Q: What chemical problem does a binder face on the glycine cleavage system transcriptional repressor from Alteromonadaceae?

A: The site combines an open strand edge, the start of a helix, and nonpolar side chains among charged ones. A binder has to cover greasy surface while replacing the hydrogen bonds that polar groups otherwise make with water. All structures and binding changes here are computed, with none measured in an experiment.

Q: The target, possibly one domain of the full protein, is: MSQHLVVTAVGSNRPGIVNQLTQLVSSCGCNIVDSRMALFGSEFTLIMLVAGTHNAIIQIETRLPATAQELQLLTVMKKTSRHELIDYSHAAVLQLTLPDATGVISKVTQFISDHQMNMVSLKSNLFTKNNIEMLHAEFDVKLNQTHQPEQIEQAFAQLCQELGSEQFNLQILSN

The starting minibinder is: NDEMEKYKAGLAITVELANIFHALLKEDGDKSKALKKIFSALLERAMNYMRKLRKRGVKSATLTVDDGGVSVELEN

Here is the predicted structure of the unmutated complex.
Amino acid sequence: MSQHLVVTAVGSNRPGIVNQLTQLVSSCGCNIVDSRMALFGSEFTLIMLVAGTHNAIIQIETRLPATAQELQLLTVMKKTSRHELIDYSHAAVLQLTLPDATGVISKVTQFISDHQMNMVSLKSNLFTKNNIEMLHAEFDVKLNQTHQPEQIEQAFAQLCQELGSEQFNLQILSN
Amino acid sequence: NDEMEKYKAGLAITVELANIFHALLKEDGDKSKALKKIFSALLERAMNYMRKLRKRGVKSATLTVDDGGVSVELEN
């Protein structure tokens, strides 16, 4: 299971600090998904979003304090809560196929947002079938306990009909 | 040829930007509707580049968003 950790480091700008922090992350078996760095005179701030397995994230949390002290850095770490992972019990797959048109992805992502769902993944494929340009899209989403699947299913069907899709489905994933 | 590479470069830049916003959204969750709108717009821009590449002979194009980020696969 992949976890994410936000690491913020602040301190005096010295040669090799960024390299040492990125090497620590890599040596723990994690990836830096994104980073931002700012310099304020002789001070720097680095924000990293790090992804890895549960054990790899624990390695960073265990090792970073010592590295930070050696580099004279103030560091702050924040990870995804365990409760967010447990809420996976309410998941669904939304899928549709239609003749290709612009704006479909945005309209479905807006639908997901409007219904307070969280998009976990998307796969969107452009292909040709019977000389017609086609789009297939599949959205994995998280629901919370207040969502009523039948209402969401009816709303998704309405959206798909407005988009001109005759091949669509919403499937609730059981645990 | 040169147009194909231009569209591939535009797609690559768009995916890179989309990955930055993907990471920001994973950190903030549902806290910013503006970030979600920008992210969706970047996905649409990537789709538009994919359409341009398909018009120039790419047989299949797939955009994927998952926990690891945003990627595009092209099949010639």

How do they meet?

A: The binder's first strand pairs with the target's strand from Leu122 to Leu126. Its second helix runs across that strand and the target's stretch from Asp100 to Thr109.

Q: Taking this as the parent sequence, what happens with glutamine in place of Lys36?

A: The swap is predicted to impair binding severely. Lys36, in the binder's second helix, only grazes the target's Ser113, yet the variant has no reliable pose. The lost positive charge may matter, but so faint a contact doesn't explain the result.

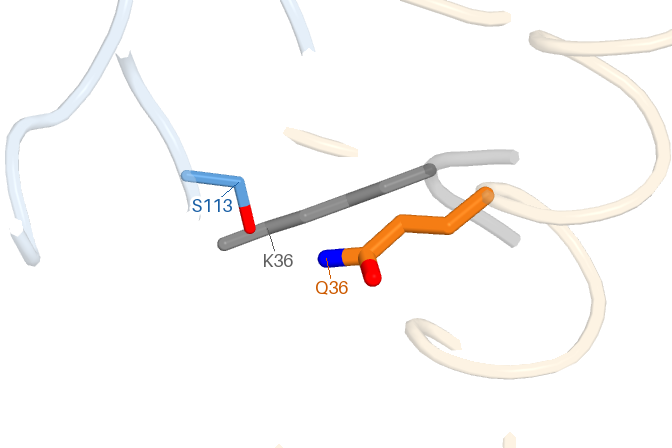
Glutamine in place of Lys36, overlaid on the parent's pose near Ser113, with the old side chain gray, the new one orange and target residues blue. The close-ups each come from a single predicted structure, whose polar contacts are dashed; the discussion ignores those that don't recur across predictions.

Q: What about aspartate in place of Glu27, leucine in place of Phe39, arginine in place of Leu63 and glutamate in place of Asp67, together?

A: The predicted effect is strongly negative, and no dependable pose emerges. In the parent, Glu27, Phe39 and Asp67 merely brush the target's Lys78, Met119 and Val120, respectively. Leu63, in the pairing strand, bonds backbone to backbone with the target's Ser124. Arginine might disturb that pairing, but the step can't single out one swap.

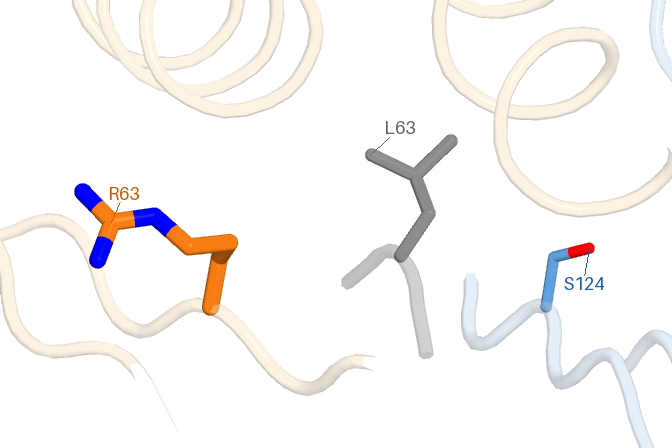
Arginine in place of Leu63, overlaid on the parent's pose beside the target's Ser124.

Q: And asparagine in place of Glu44?

A: That is computed to be highly unfavorable. From the second helix, Glu44 hydrogen-bonds to the target's backbone at Gly103, Val104, Ile105 and Ser106, and to the Ser106 side chain. A helix begins there, and the free NH groups of a first turn suit a carboxylate. Asparagine, shorter and neutral, probably can't cap them as well, and the variant finds no trustworthy pose.

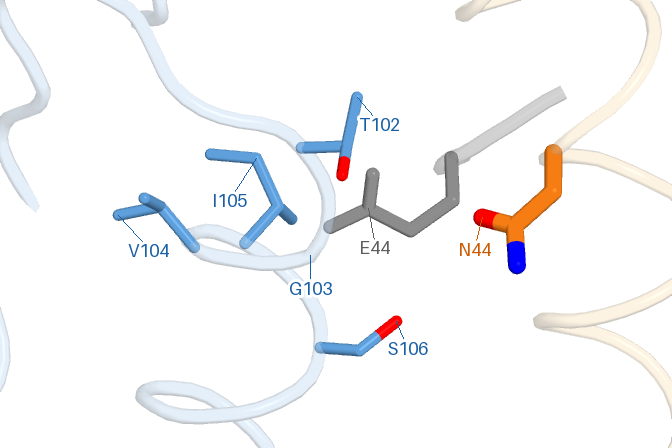
Asparagine in place of Glu44, overlaid on the parent's pose by target residues Thr102 to Ser106.

Q: Suppose one step puts phenylalanine in place of Lys31, methionine in place of Phe39, asparagine in place of Arg54 and valine in place of Ser60.

A: The set is predicted to impair binding. Arg54, in the second helix, lies against the target's Leu126 and Phe127, hydrogen-bonds to Thr128 and forms a salt bridge with Glu133; asparagine only skims them. Met39 loses the light touch on the target's Met119, and Val60, like serine, makes only faint contacts. As the pose shifts, the binder's Phe31 reaches the target's Lys78, and its Lys55 meets Glu133. Losing arginine's reach and charge is a plausible cause, though not an isolated one.

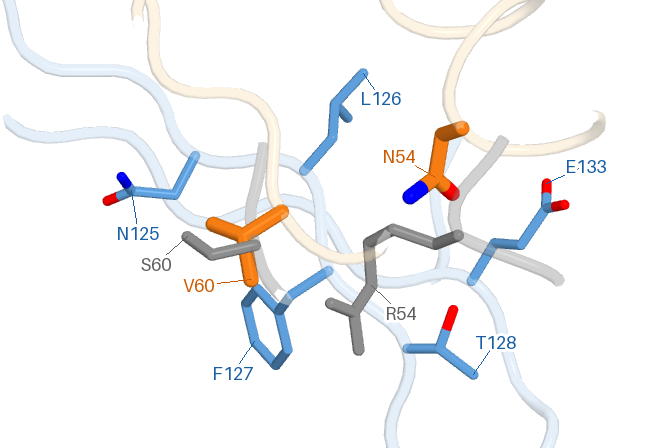
Asparagine in place of Arg54 and valine in place of Ser60, with target residues Asn125 to Thr128 and Glu133.

Q: How does alanine in place of Glu44 fare?

A: Its predicted effect is sharply negative. A methyl group can accept none of glutamate's hydrogen bonds from the start of the target's helix, and the pose becomes uncertain. The parent is still the starting design.

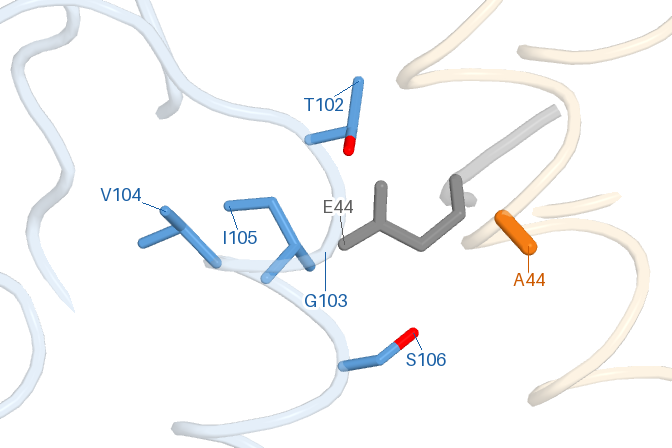
Alanine in place of Glu44, overlaid on the parent's pose by target residues Thr102 to Ser106.

Q: What comes of glycine in place of Asp30?

A: It is predicted to improve binding, and joins the parent sequence. Asp30, in a binder loop, has no lasting contact, and glycine just grazes the target's Asn118. The pose moves, however, bringing the binder's Ile20, Phe21 and Lys31 against the target's Arg36, Ile47 and Ile86, respectively. A more pliable loop may let the first helix settle onto the target.

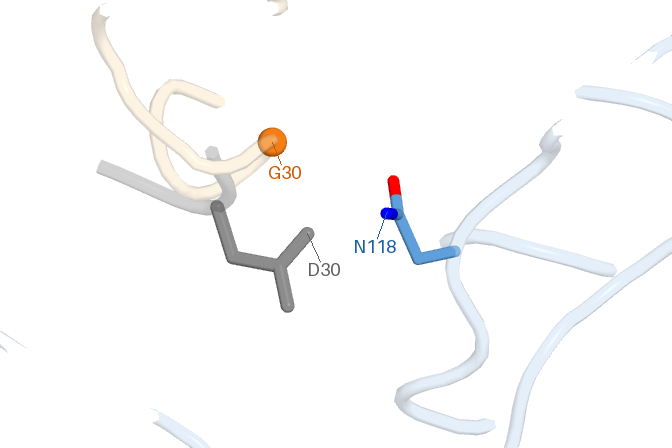
Glycine in place of Asp30 near the target's Asn118, with the old binder overlaid on the new pose.

Q: And alanine in place of Glu16?

A: This swap is computed to be favorable, so it is carried forward. Glu16, in the first helix, holds no steady contact, while alanine lightly touches the target's Thr8, Val10 and Thr45. The pose shifts again: the binder's Lys8 and Leu11 meet the target's Phe40, and its Asn19 meets Ile47, while Ile20 and Phe21 give up their recent contacts. A small, uncharged side chain probably fits this largely nonpolar face more easily.

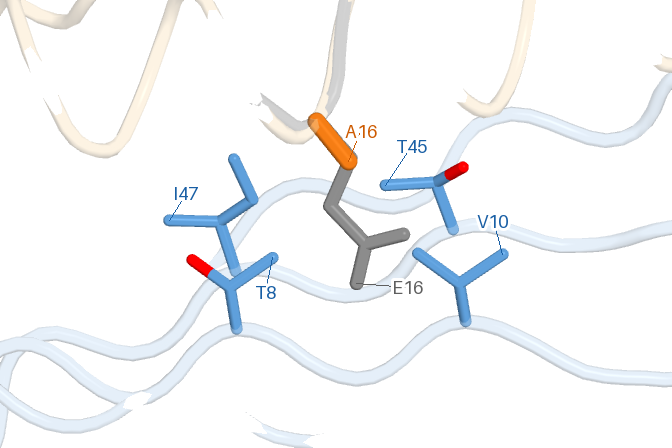
Alanine in place of Glu16 near the target's Thr8, Val10, Thr45 and Ile47, with the old binder overlaid on the new pose.

Q: What if valine goes in place of each of Ile20, Phe39 and Glu44, with glutamate in place of Gly68?

A: Together they are predicted to impair binding greatly. Val44 loses the backbone hydrogen bonds and retains only a trace of contact with the target's Ser106. Nearby, the binder's Leu43 and Arg51 come off the target's Ile105 and Thr102. Val20 keeps the target's Val76 but loses Thr8, and Val39 leaves Met119. Glu68 does gain a salt bridge with the target's Arg36. The earlier single swaps make losing Glu44 a likely cause, though the others may contribute.

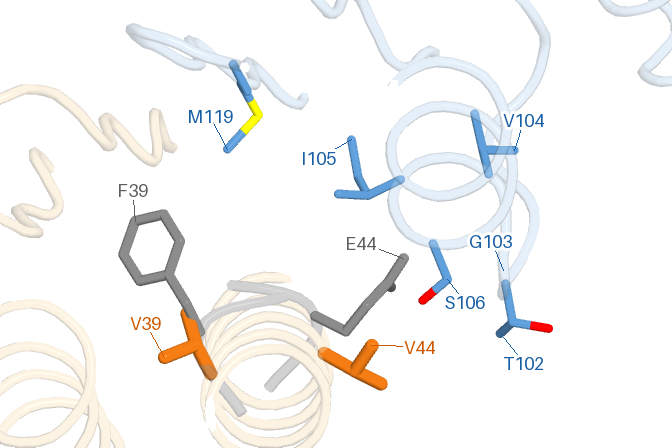
Valine in place of both Glu44 and Phe39, with target residues Thr102 to Ser106 and Met119.

Q: What does glutamate in place of Ser60 do alone?

A: Predicted binding is essentially unchanged, and the parent stays. Both residues hydrogen-bond from the binder's first strand to the target's Asn125. Glutamate also rests against Asn125 and Phe127, with no evident benefit.

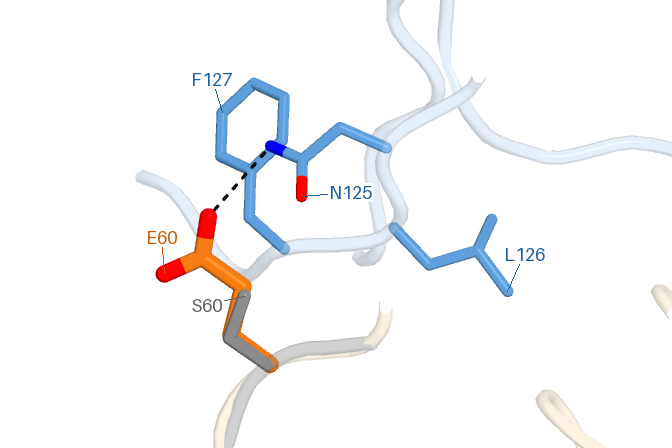
Glutamate in place of Ser60 by the target's Asn125, Leu126 and Phe127, with the old binder overlaid on the new pose.

Q: And histidine in place of Lys37?

A: The computed effect is neutral, and the swap isn't kept. Lys37, in the second helix, only brushes the target's Gln110, so little seems lost when histidine makes no lasting contact.

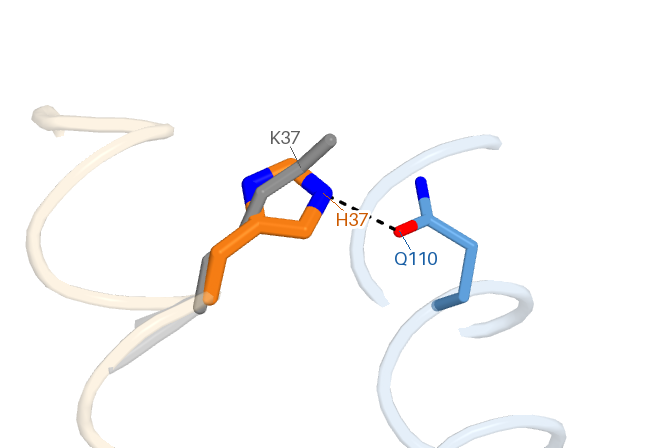
Histidine in place of Lys37, near the target's Gln110.

Q: What does alanine in place of Glu44 do in the current parent?

A: It is again computed to be very unfavorable. This time there is a pose to inspect: alanine scarcely reaches the target's Ser106, the backbone hydrogen bonds are gone, and the binder's Leu43 loses Ile105. The carboxylate appears to hold its neighbor in position too.

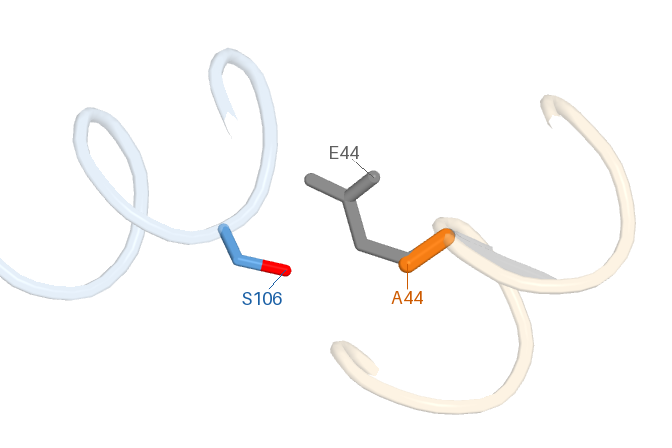
Alanine in place of Glu44 near the target's Ser106, with the old binder overlaid on the new pose.

Q: How about alanine in place of Glu27, glutamate in place of Ser60, isoleucine in place of Thr64 and aspartate in place of Gly68?

A: The predicted effect is positive, and all four enter the parent sequence. In the first helix, Ala27 trades a salt bridge with the target's Lys78 and contact with Thr80 for nonpolar packing on Leu49. Glu60 lies against the target's Phe127 but drops the hydrogen bond to Asn125, which the binder's Thr62 now packs against. Ile64, like threonine, only grazes the target's strand, and Asp68 makes a backbone hydrogen bond to the target's Arg36. The credit can't be assigned, although Glu60 alone made little difference.

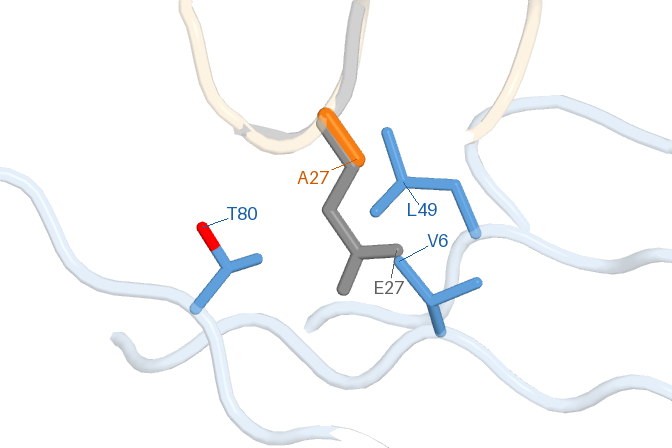
Alanine in place of Glu27 near the target's Val6, Leu49 and Thr80, with the old binder overlaid on the new pose.

Q: What follows from glutamate in place of Asp2?

A: Binding is predicted to stay about level, so aspartate remains. The position is at the binder's N-terminal end, where neither acid makes steady contact with the target.

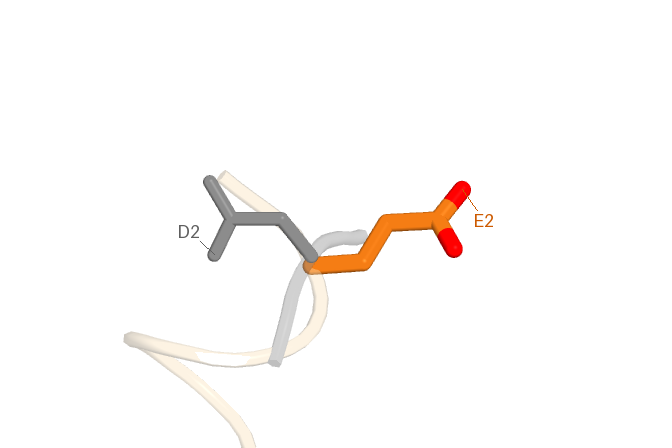
Glutamate in place of Asp2, with the old binder overlaid on the new pose and no target residue close enough to show.

Q: And glutamate in place of Ile13?

A: The swap is computed to be roughly neutral and is left behind. Both side chains reach from the first helix to the target's Phe40. Glutamate's methylene groups may supply enough contact while its charge stays in water.

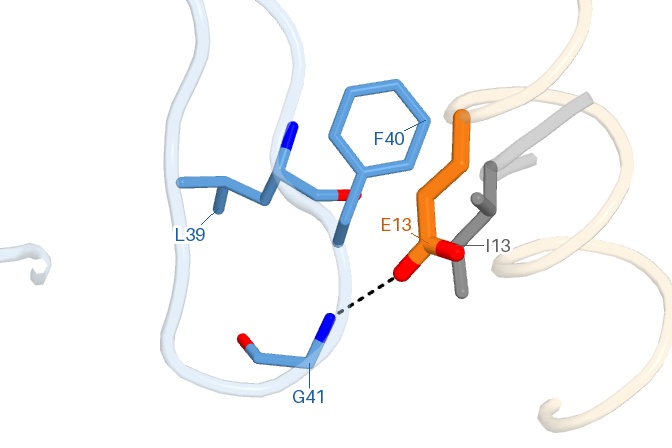
Glutamate in place of Ile13, beside the target's Leu39, Phe40 and Gly41.

Q: What happens with asparagine in place of Leu43?

A: That is predicted to impair binding. Leu43, in the second helix, packs against the target's Ile105, whereas asparagine holds no steady contact. The binder's Glu44 also loses its packing on Ile105, although its Ser40 gains a hydrogen bond to the target's Ser106. A polar amide seems a poor substitute for leucine against this greasy side chain.

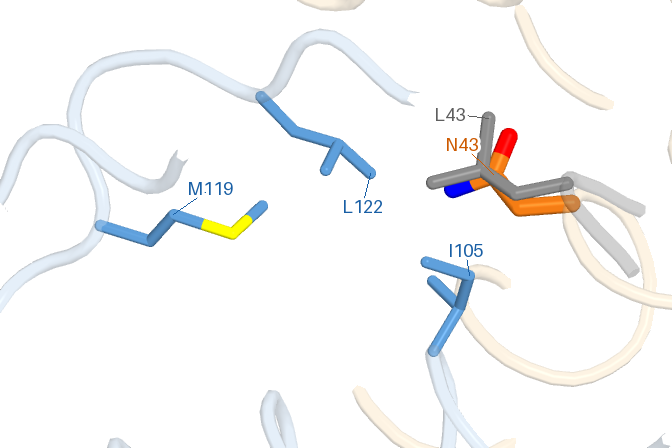
Asparagine in place of Leu43, with the target's Ile105, Met119 and Leu122.

Q: And glycine in place of Asp68?

A: There is no appreciable predicted change, and the parent keeps aspartate. Restoring glycine to this loop reduces the hydrogen bond with the target's Arg36 to a light touch. That suggests Asp68 isn't essential to the earlier combined gain.

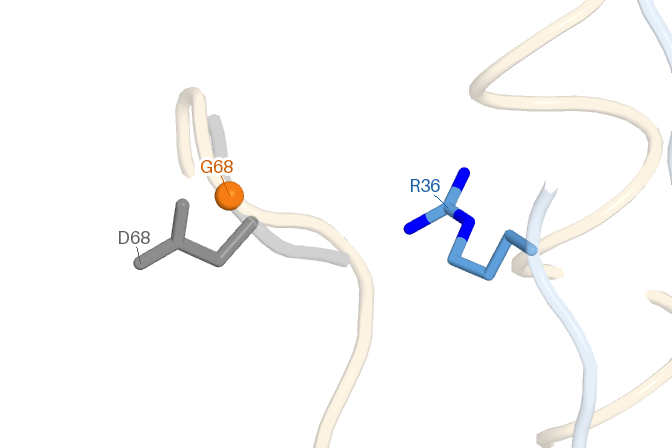
Glycine in place of Asp68, beside the target's Arg36.

Q: What about threonine in place of Leu17?

A: The predicted effect is negligible, and leucine stays. Neither residue at this first-helix position engages the target steadily.

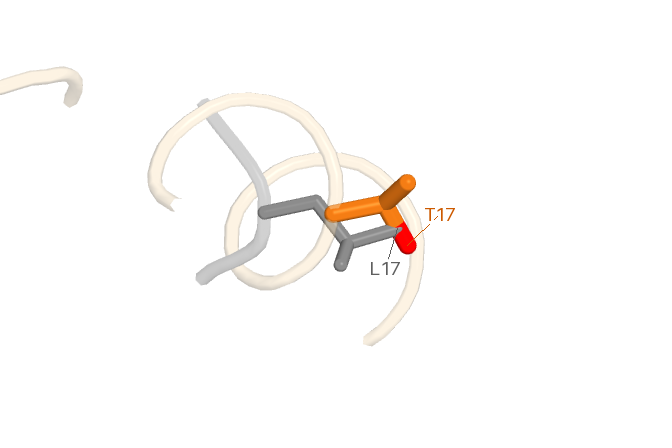
Threonine in place of Leu17, with no target residue close enough to show.

Q: Which design comes out best overall?

A: The one carrying Ala16, Ala27, Gly30, Glu60, Ile64 and Asp68. Its modelled interface is confident, and it is predicted to bind far better than the start.

Its sequence is: NDEMEKYKAGLAITVALANIFHALLKADGGKSKALKKIFSALLERAMNYMRKLRKRGVKEATLIVDDDGVSVELEN

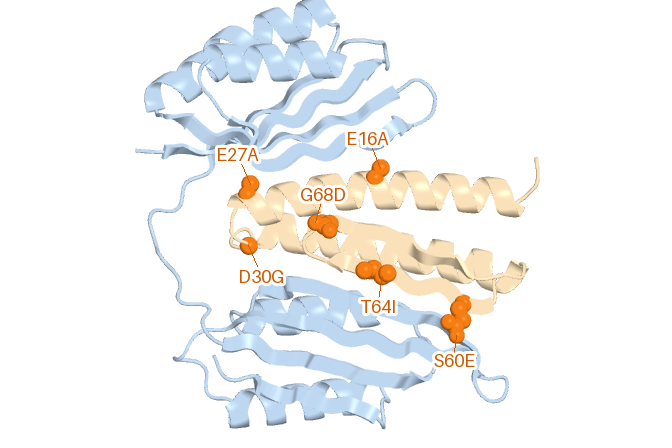
The whole final complex, with the target pale blue, the binder pale orange and side chains that differ from the start as orange spheres.

Q: So what does this target want from a binder?

A: Above all, the predictions favor glutamate at binder position 44, capping the target's backbone from Gly103 to Ser106, with a nonpolar side chain like Leu43 against the target's Ile105. They also favor keeping the binder's Lys36, which in the best design hydrogen-bonds to the target's Asn118.

The modelled interface further rests on the binder's Ala61, Leu63 and Val65 pairing with the target's strand, its Met47 and Met50 covering Leu126, and its Arg51 and Arg54 reaching Asp100 and Glu133, though none is tested alone. Small residues are favored at binder positions 16 and 30, and possibly 27, while positions 2, 13, 17, 37, 60 and 68 tolerate the swaps tried singly.

The predictions argue against shorter, uncharged residues at 44, asparagine at 43 and glutamine at 36, and against counting on a new peripheral contact to make up for a lost central one.